Reading the interface between a minibinder and a head-tail connector protein

An aspartate stands out among the methionine and leucine side chains of this site on a Limosilactobacillus head-tail connector protein. It forms a hydrogen bond with a histidine from a 91-residue minibinder, which lays two helices across the target. All structures and binding outcomes here come from computed models, not measurements.

The target sequence: MTVKSLTKFSADQVFMDNLKNYCKIDQNFDDDILIMMVDSAATLIATAISEGSNANLYYNEPRFKIAIMKQVKEDYYERGITADSYRPELSTGINGIINQLRSESSDEN

The starting binder: SELRYRLLILIAIQNHYLSLYLFIQAKVEAEEAADDAEDEEEKERIRRGKRWLPINAARIRANKKEIQKAVVEVKAEEGSGSSSSSSSSSS

Backbone model:
């Protein structure tokens, strides 16, 4: 199965290497799913900052990159989630970044 | 409004988990169809994918419940405002 990069983040091998280090992934078997996870996380976080925004707008923002890595780490590792205990929220660390970027993205171009 | 923003976030989260689920499902199906009996690493990838599927399904199911609740809350706030079916019409 071939996975096509949909954002600058998953097309950036330096970012993908940093992501794998952050997640402590030392193998290549999941590289295709990691591309998908990065692109999906980038889309999710961009939407939370500004509806309809393209994630690539935030490519040069280190906090946005950190938020992607946090979301991918949560998705990759199976952290004992059950239907009874699961609450569909972004983590506190990601929400903090989103709130900062929301307040800063009110500027017009 | 905060209610509409929460609904937006829940929908975005739903799309995120659905995308992961569908991708993982297609990957597991393709790898099982390959019929490679010798590769223990590929077998472990398939087992890992099969563990991910029910977790993501549970996330999707829980999030769907939260979306249904959020839609009701938004509808109660805005969904009947144009009809003025009761005393809220400035009288």
């Amino acid at each position: 199965m071939t996975v096509k990069s949909l954002t600058k983040f998953s097309a950036d091998q330096v970012f993908m290497d940093n992501l794998k280090n952050y997640c402590k992934i030392d193998q290549n078997f999941d590289d295709d799913i990691l591309i998908m996870m990065v692109d999906s996380a980038a889309t999710l976080i961009a939407t939370a900052i500004s509806e309809g925004s393209n994630a690539n707008l935030y490519y040069n923002e280190p906090r946005f990159k950190i938020a992607i890595m946090k979301q991918v780490k949560e998705d990759y590792y199976e952290r004992g989630i059950t239907a009874d205990s699961y609450r569909p929220e972004l983590s506190t660390g990601i929400n903090g970044i989103i709130n900062q970027l929301r307040s800063e993205s009110s500027d017009e171009n | 409004s905060e209610l509409r923003y929460r609904l937006l976030i829940l929908i975005a989260i739903q799309n995120h988990y659905l995308s992961l689920y569908l991708f993982i499902q297609a990957k597991v199906e393709a790898e099982e169809a390959a019929d490679d009996a010798e590769d223990e690493e590929e077998k472990e990838r398939i087992r890992r994918g099969k563990r991910w599927l029910p977790i993501n399904a549970a996330r999707i199911r829980a999030n769907k419940k939260e979306i249904q609740k959020a839609v009701v809350e938004v509808k109660a706030e805005e969904g009947s405002g144009s009809s003025s079916s009761s005393s809220s019409s400035s009288s």

Each variant edits the parent, meaning the best binder so far.

Binder Ala26, in the first helix, grazes target Met1, while Glu41, in the second, rests on target Phe29. Are Ala26 to Pro and Glu41 to Lys a gain-of-affinity pair? No, predicted affinity falls sharply. No reliable complex emerges. Proline may disrupt the helix, though the charge reversal could also matter.

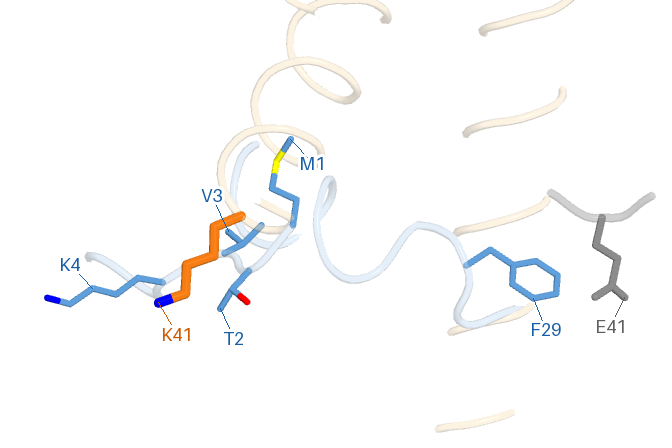
Glu41 to Lys on the parent's pose, with the old side chain gray, the new one orange, and target residues including Met1 and Phe29 blue. Each close-up shows one of several predicted models, with close polar atoms joined by dashes; the text goes by what most predictions agree on, which may be fewer bonds.

Is binding preserved when the only edit is Ala26 to Tyr, beside target Met1? No, it is predicted to drop greatly. The binder's placement becomes uncertain, perhaps because this position has little room for a ring.

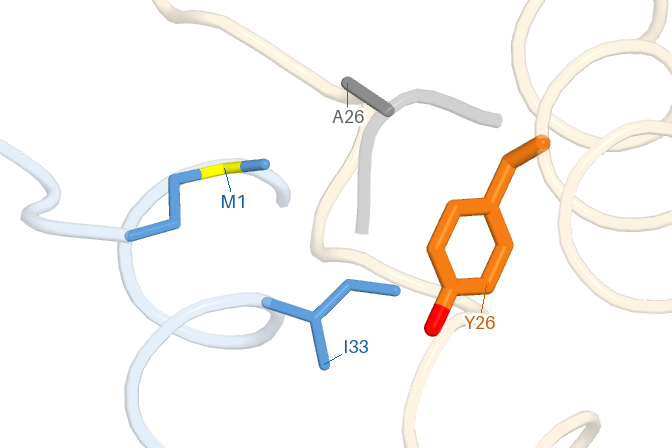
Ala26 to Tyr on the parent's pose, with target Met1 and Ile33.

First-helix Ile13 touches target Glu89 and Leu90, whereas second-helix Gly49 has no lasting partner. Do Ile13 to Gln and Gly49 to Ala make a better or a worse binder? Neither; modelled binding stays comparable, and the parent stays. Gln13 keeps only target Leu90, and Ala49 remains unengaged. New contacts elsewhere, including a salt bridge from binder Arg59 to target Asp75, may compensate.

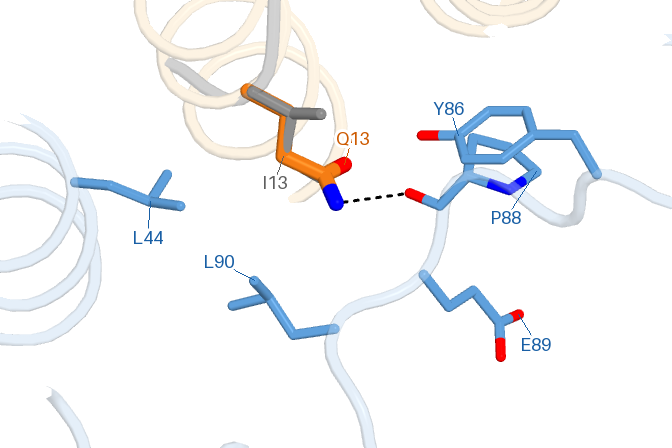
Ile13 to Gln, with target Leu44, Glu89 and Leu90.

Consider Leu8 to Phe and Leu10 to Pro in the first helix, where Leu8 meets target Thr47 and Glu51, and Leu10 meets target Pro88. Do they raise, lower or preserve binding? They lower predicted binding severely. The variant has no dependable placement. Proline, lacking the backbone hydrogen a helix uses, is a plausible but unproven cause.

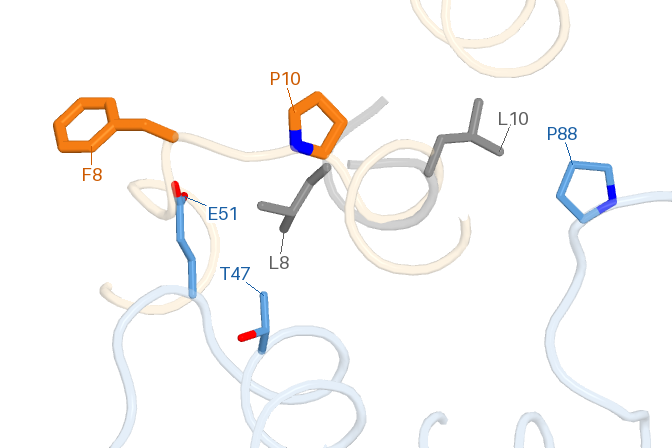
Leu8 to Phe and Leu10 to Pro on the parent's pose, with target Thr47, Glu51 and Pro88.

Second-helix Asn63 lies against target Pro88. Does binding get worse or better with Asn63 to Arg? Much worse, the prediction says. No convincing complex forms, so contacts cannot explain the loss; the longer side chain may be awkward to accommodate.

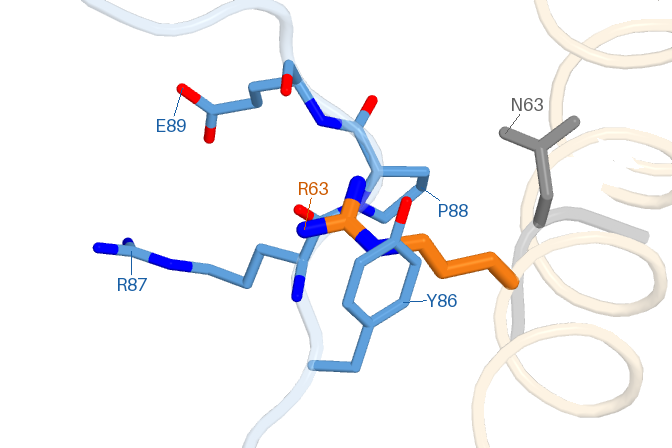
Asn63 to Arg on the parent's pose, with target Tyr86 and Pro88.

One turn earlier, binder Arg59 leans on target Tyr86. Is Arg59 to Phe a gain-of-affinity substitution? No, computed affinity drops steeply. The bound arrangement is unresolved, but removing a positive charge near target Glu74 and Asp75 may be costly.

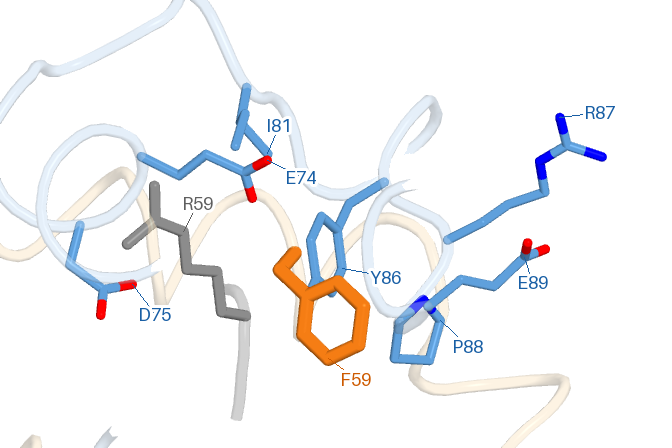
Arg59 to Phe on the parent's pose, with target Glu74, Asp75 and Tyr86.

On the first helix, Ala12 contacts target Thr47 and Ile24 contacts target Ile33. Is binding preserved with Ala12 to Leu and Ile24 to Tyr? No, it is predicted to be far weaker. The model cannot place the binder reliably. Either larger side chain could crowd an already close contact.

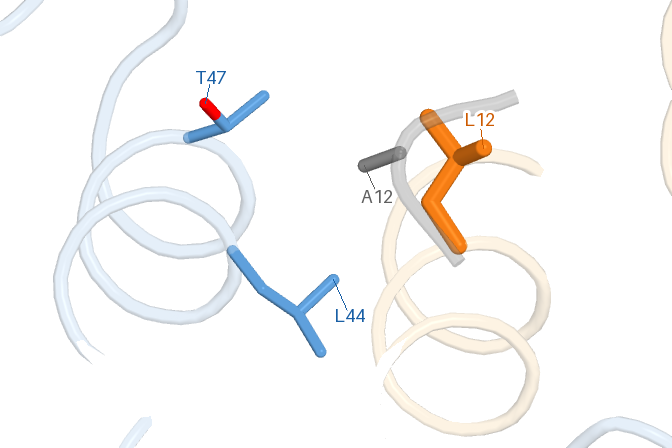
Ala12 to Leu on the parent's pose, with target Leu44 and Thr47.

First-helix Tyr17 brushes target Gln71, Asp75 and Tyr86, as Ala26 does target Met1. Would Tyr17 to Arg with Ala26 to Leu give a better or a worse binder? A far worse one, by prediction. No trustworthy interface remains. This fits crowding at binder position 26, although the arginine may share the blame.

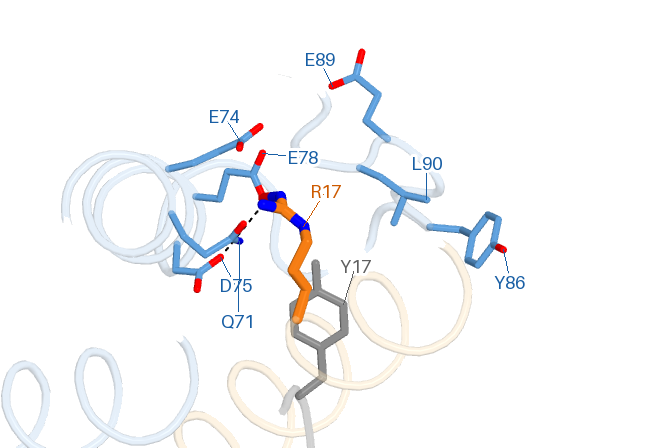
Tyr17 to Arg, with target Gln71, Asp75 and Tyr86.

Consider Tyr17 to Ile and Lys27 to Tyr, replacing that lightly engaged ring and a first-helix lysine that forms a salt bridge with target Asp32. Is binding raised, lowered or preserved? Greatly lowered in the model. With the binder's position in doubt, contacts cannot tell us which edit matters.

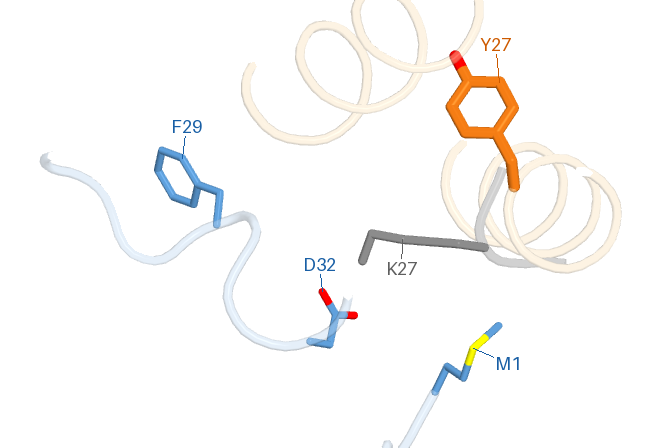
Lys27 to Tyr on the parent's pose, with target Met1, Phe29 and Asp32.

First-helix Ser19 skims target Met36 and Ser40, while second-helix Arg51 has no regular partner. Does binding get worse or better with Ser19 to Val and Arg51 to Gln? It is expected to get much worse. The edited positions engage as little as before, but the binder shifts, losing the Lys27 bridge to target Asp32 and the packing of Leu10 and Ala62 against target Pro88 and Tyr86. Why it shifts is unclear.

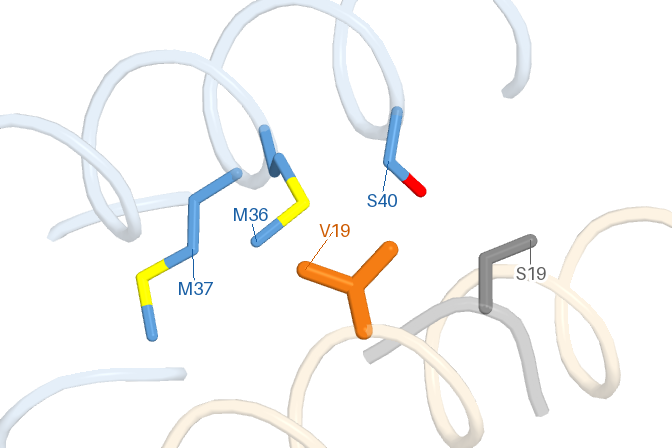
Ser19 to Val, with target Met36, Met37 and Ser40.

Binder Ile13 sits against target Glu89 and Leu90, and second-helix Asn56 makes no sustained contact. Are Ile13 to Met and Asn56 to Met a gain-of-affinity pair? Yes, predicted affinity improves, and this variant becomes the parent. Met13 keeps the old partners and adds target Leu44 and Pro88, while Met56 only grazes target Asp75. The binder's Arg59 bridges to that aspartate, but it also did so in the Gln13 variant without a net gain. Flexible methionine filling a hydrophobic patch is therefore the likelier explanation, though neither edit is tested alone.

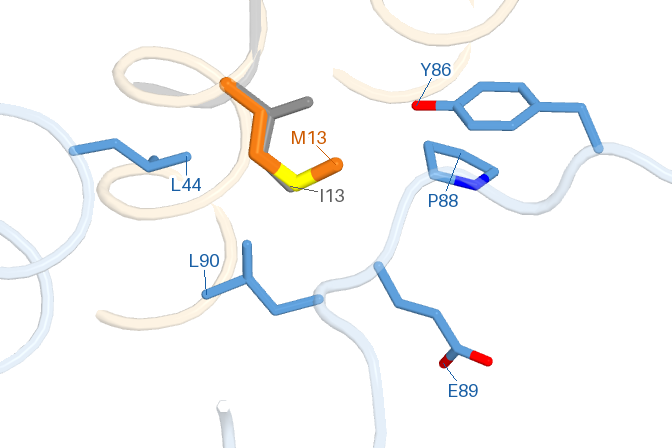
Ile13 to Met, with target Leu44, Pro88, Glu89 and Leu90.

Binder Tyr17 still brushes target Gln71, Asp75 and Tyr86, and Lys27 pairs with target Asp32. Is binding preserved with Tyr17 to Phe and Lys27 to Ala? Yes, it is essentially preserved in the prediction, and the parent is retained. Ala27 loses touch with the target, while Phe17 settles against target Tyr86, possibly offsetting the lost bridge.

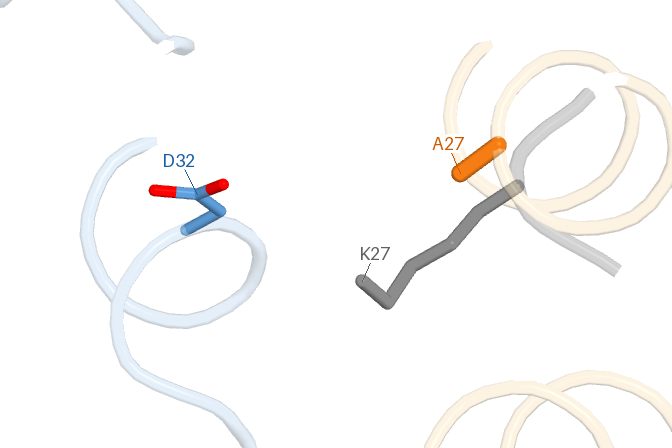
Lys27 to Ala, with target Asp32.

Binder Leu10 touches target Pro88, and Leu20, in the same helix, nestles against target Met36, Met37 and Asp75. Do Leu10 to Phe and Leu20 to Glu make a better or a worse binder? A much worse one, as modelled. No credible complex appears. Glutamate probably suits neither the greasy methionines nor the like-charged aspartate, though Phe10 may contribute.

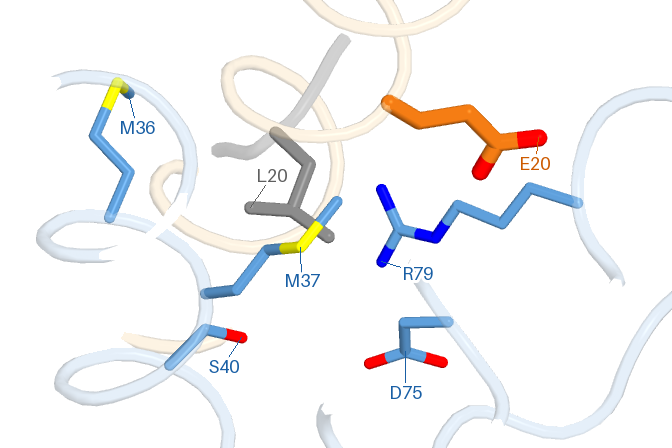
Leu20 to Glu, with target Met36, Met37 and Asp75.

Consider Leu8 to Met, against target Thr47 and Glu51, with Lys27 to Leu, at the bridge to target Asp32. Do they raise, lower or preserve binding? They preserve predicted binding and are not carried forward. Met8 keeps the same partners, while Leu27 turns to target Met1 and Ile33, apparently trading charge pairing for hydrophobic contact.

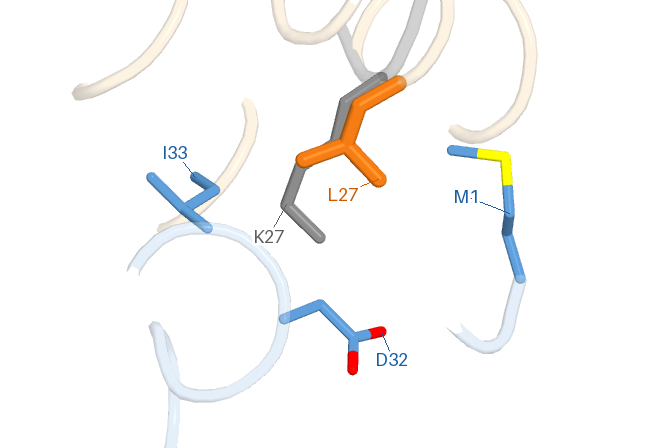
Lys27 to Leu, with target Met1, Asp32 and Ile33.

Does binding get worse or better with Lys27 to Arg alone, again at the bridge to target Asp32? Better, the model predicts, and this variant becomes the parent. Arg27 bridges to target Asp30 as well as Asp32 and lies against target Met1 and Ile33. Its broad charged tip and long stem seem to combine what lysine and leucine offer separately.

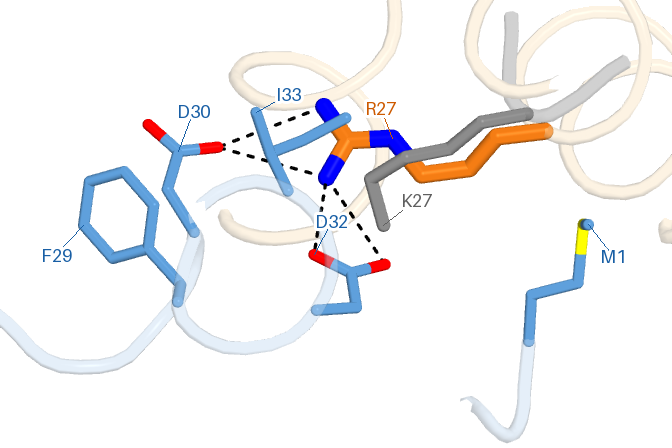
Lys27 to Arg, with target Met1, Asp30, Asp32 and Ile33.

Second-helix Trp52 covers target Asp30, Ile33, Tyr76 and Glu78 and hydrogen-bonds to that tyrosine's backbone. Binder Asn63 now hydrogen-bonds to target Tyr86. Are Trp52 to Arg and Asn63 to Arg a gain-of-affinity pair? No, they reduce predicted affinity. Arg52 forms salt bridges with target Asp30 and Glu78 but loses Ile33 and the backbone bond. Arg63 exchanges target Tyr86 for packing and a backbone bond at Pro88. The new charge pairs may not replace the ring's packing, although Arg63 also fared badly alone.

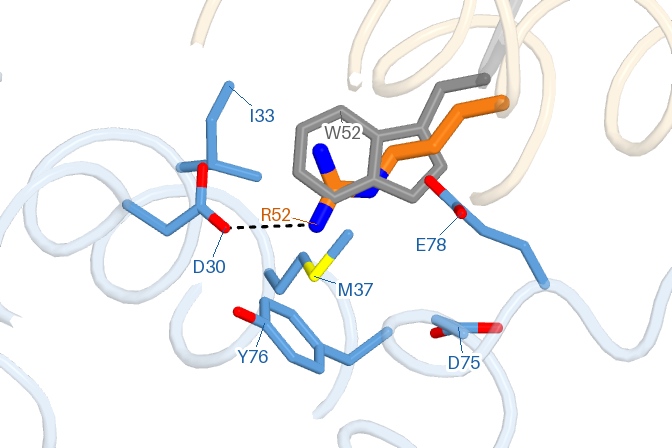
Trp52 to Arg, with target Asp30, Ile33, Tyr76 and Glu78.

The best design carries Ile13 to Met, Lys27 to Arg and Asn56 to Met. It is predicted to bind far better than the starting binder, with a confidently modelled interface.

Its sequence: SELRYRLLILIAMQNHYLSLYLFIQARVEAEEAADDAEDEEEKERIRRGKRWLPIMAARIRANKKEIQKAVVEVKAEEGSGSSSSSSSSSS

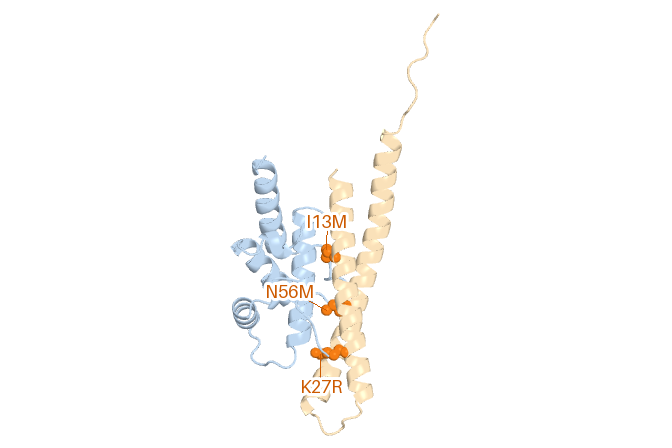
The whole final complex, with the target pale blue, the binder pale orange, and side chains that differ from the start as orange spheres.

The predictions favor a first helix with a largely hydrophobic face: Met13 against target Leu44 and Leu90, Leu20 against target Met36 and Met37, and Phe23 against target Val3 and Ile33. Within that face, the unedited His16 hydrogen-bonds to target Ser40 and Asp75. Arginine suits binder position 27, facing target Asp30 and Asp32, and position 59, facing target Asp75, while Trp52 supplies a broad ring against target Tyr76. The models disfavor replacing the small Ala26, or putting phenylalanine at binder position 59 or arginine at 63. Less certainly, since the evidence comes from paired edits, they argue against proline within the helices, extra bulk at binder positions 12 and 24, and a negative charge at 20.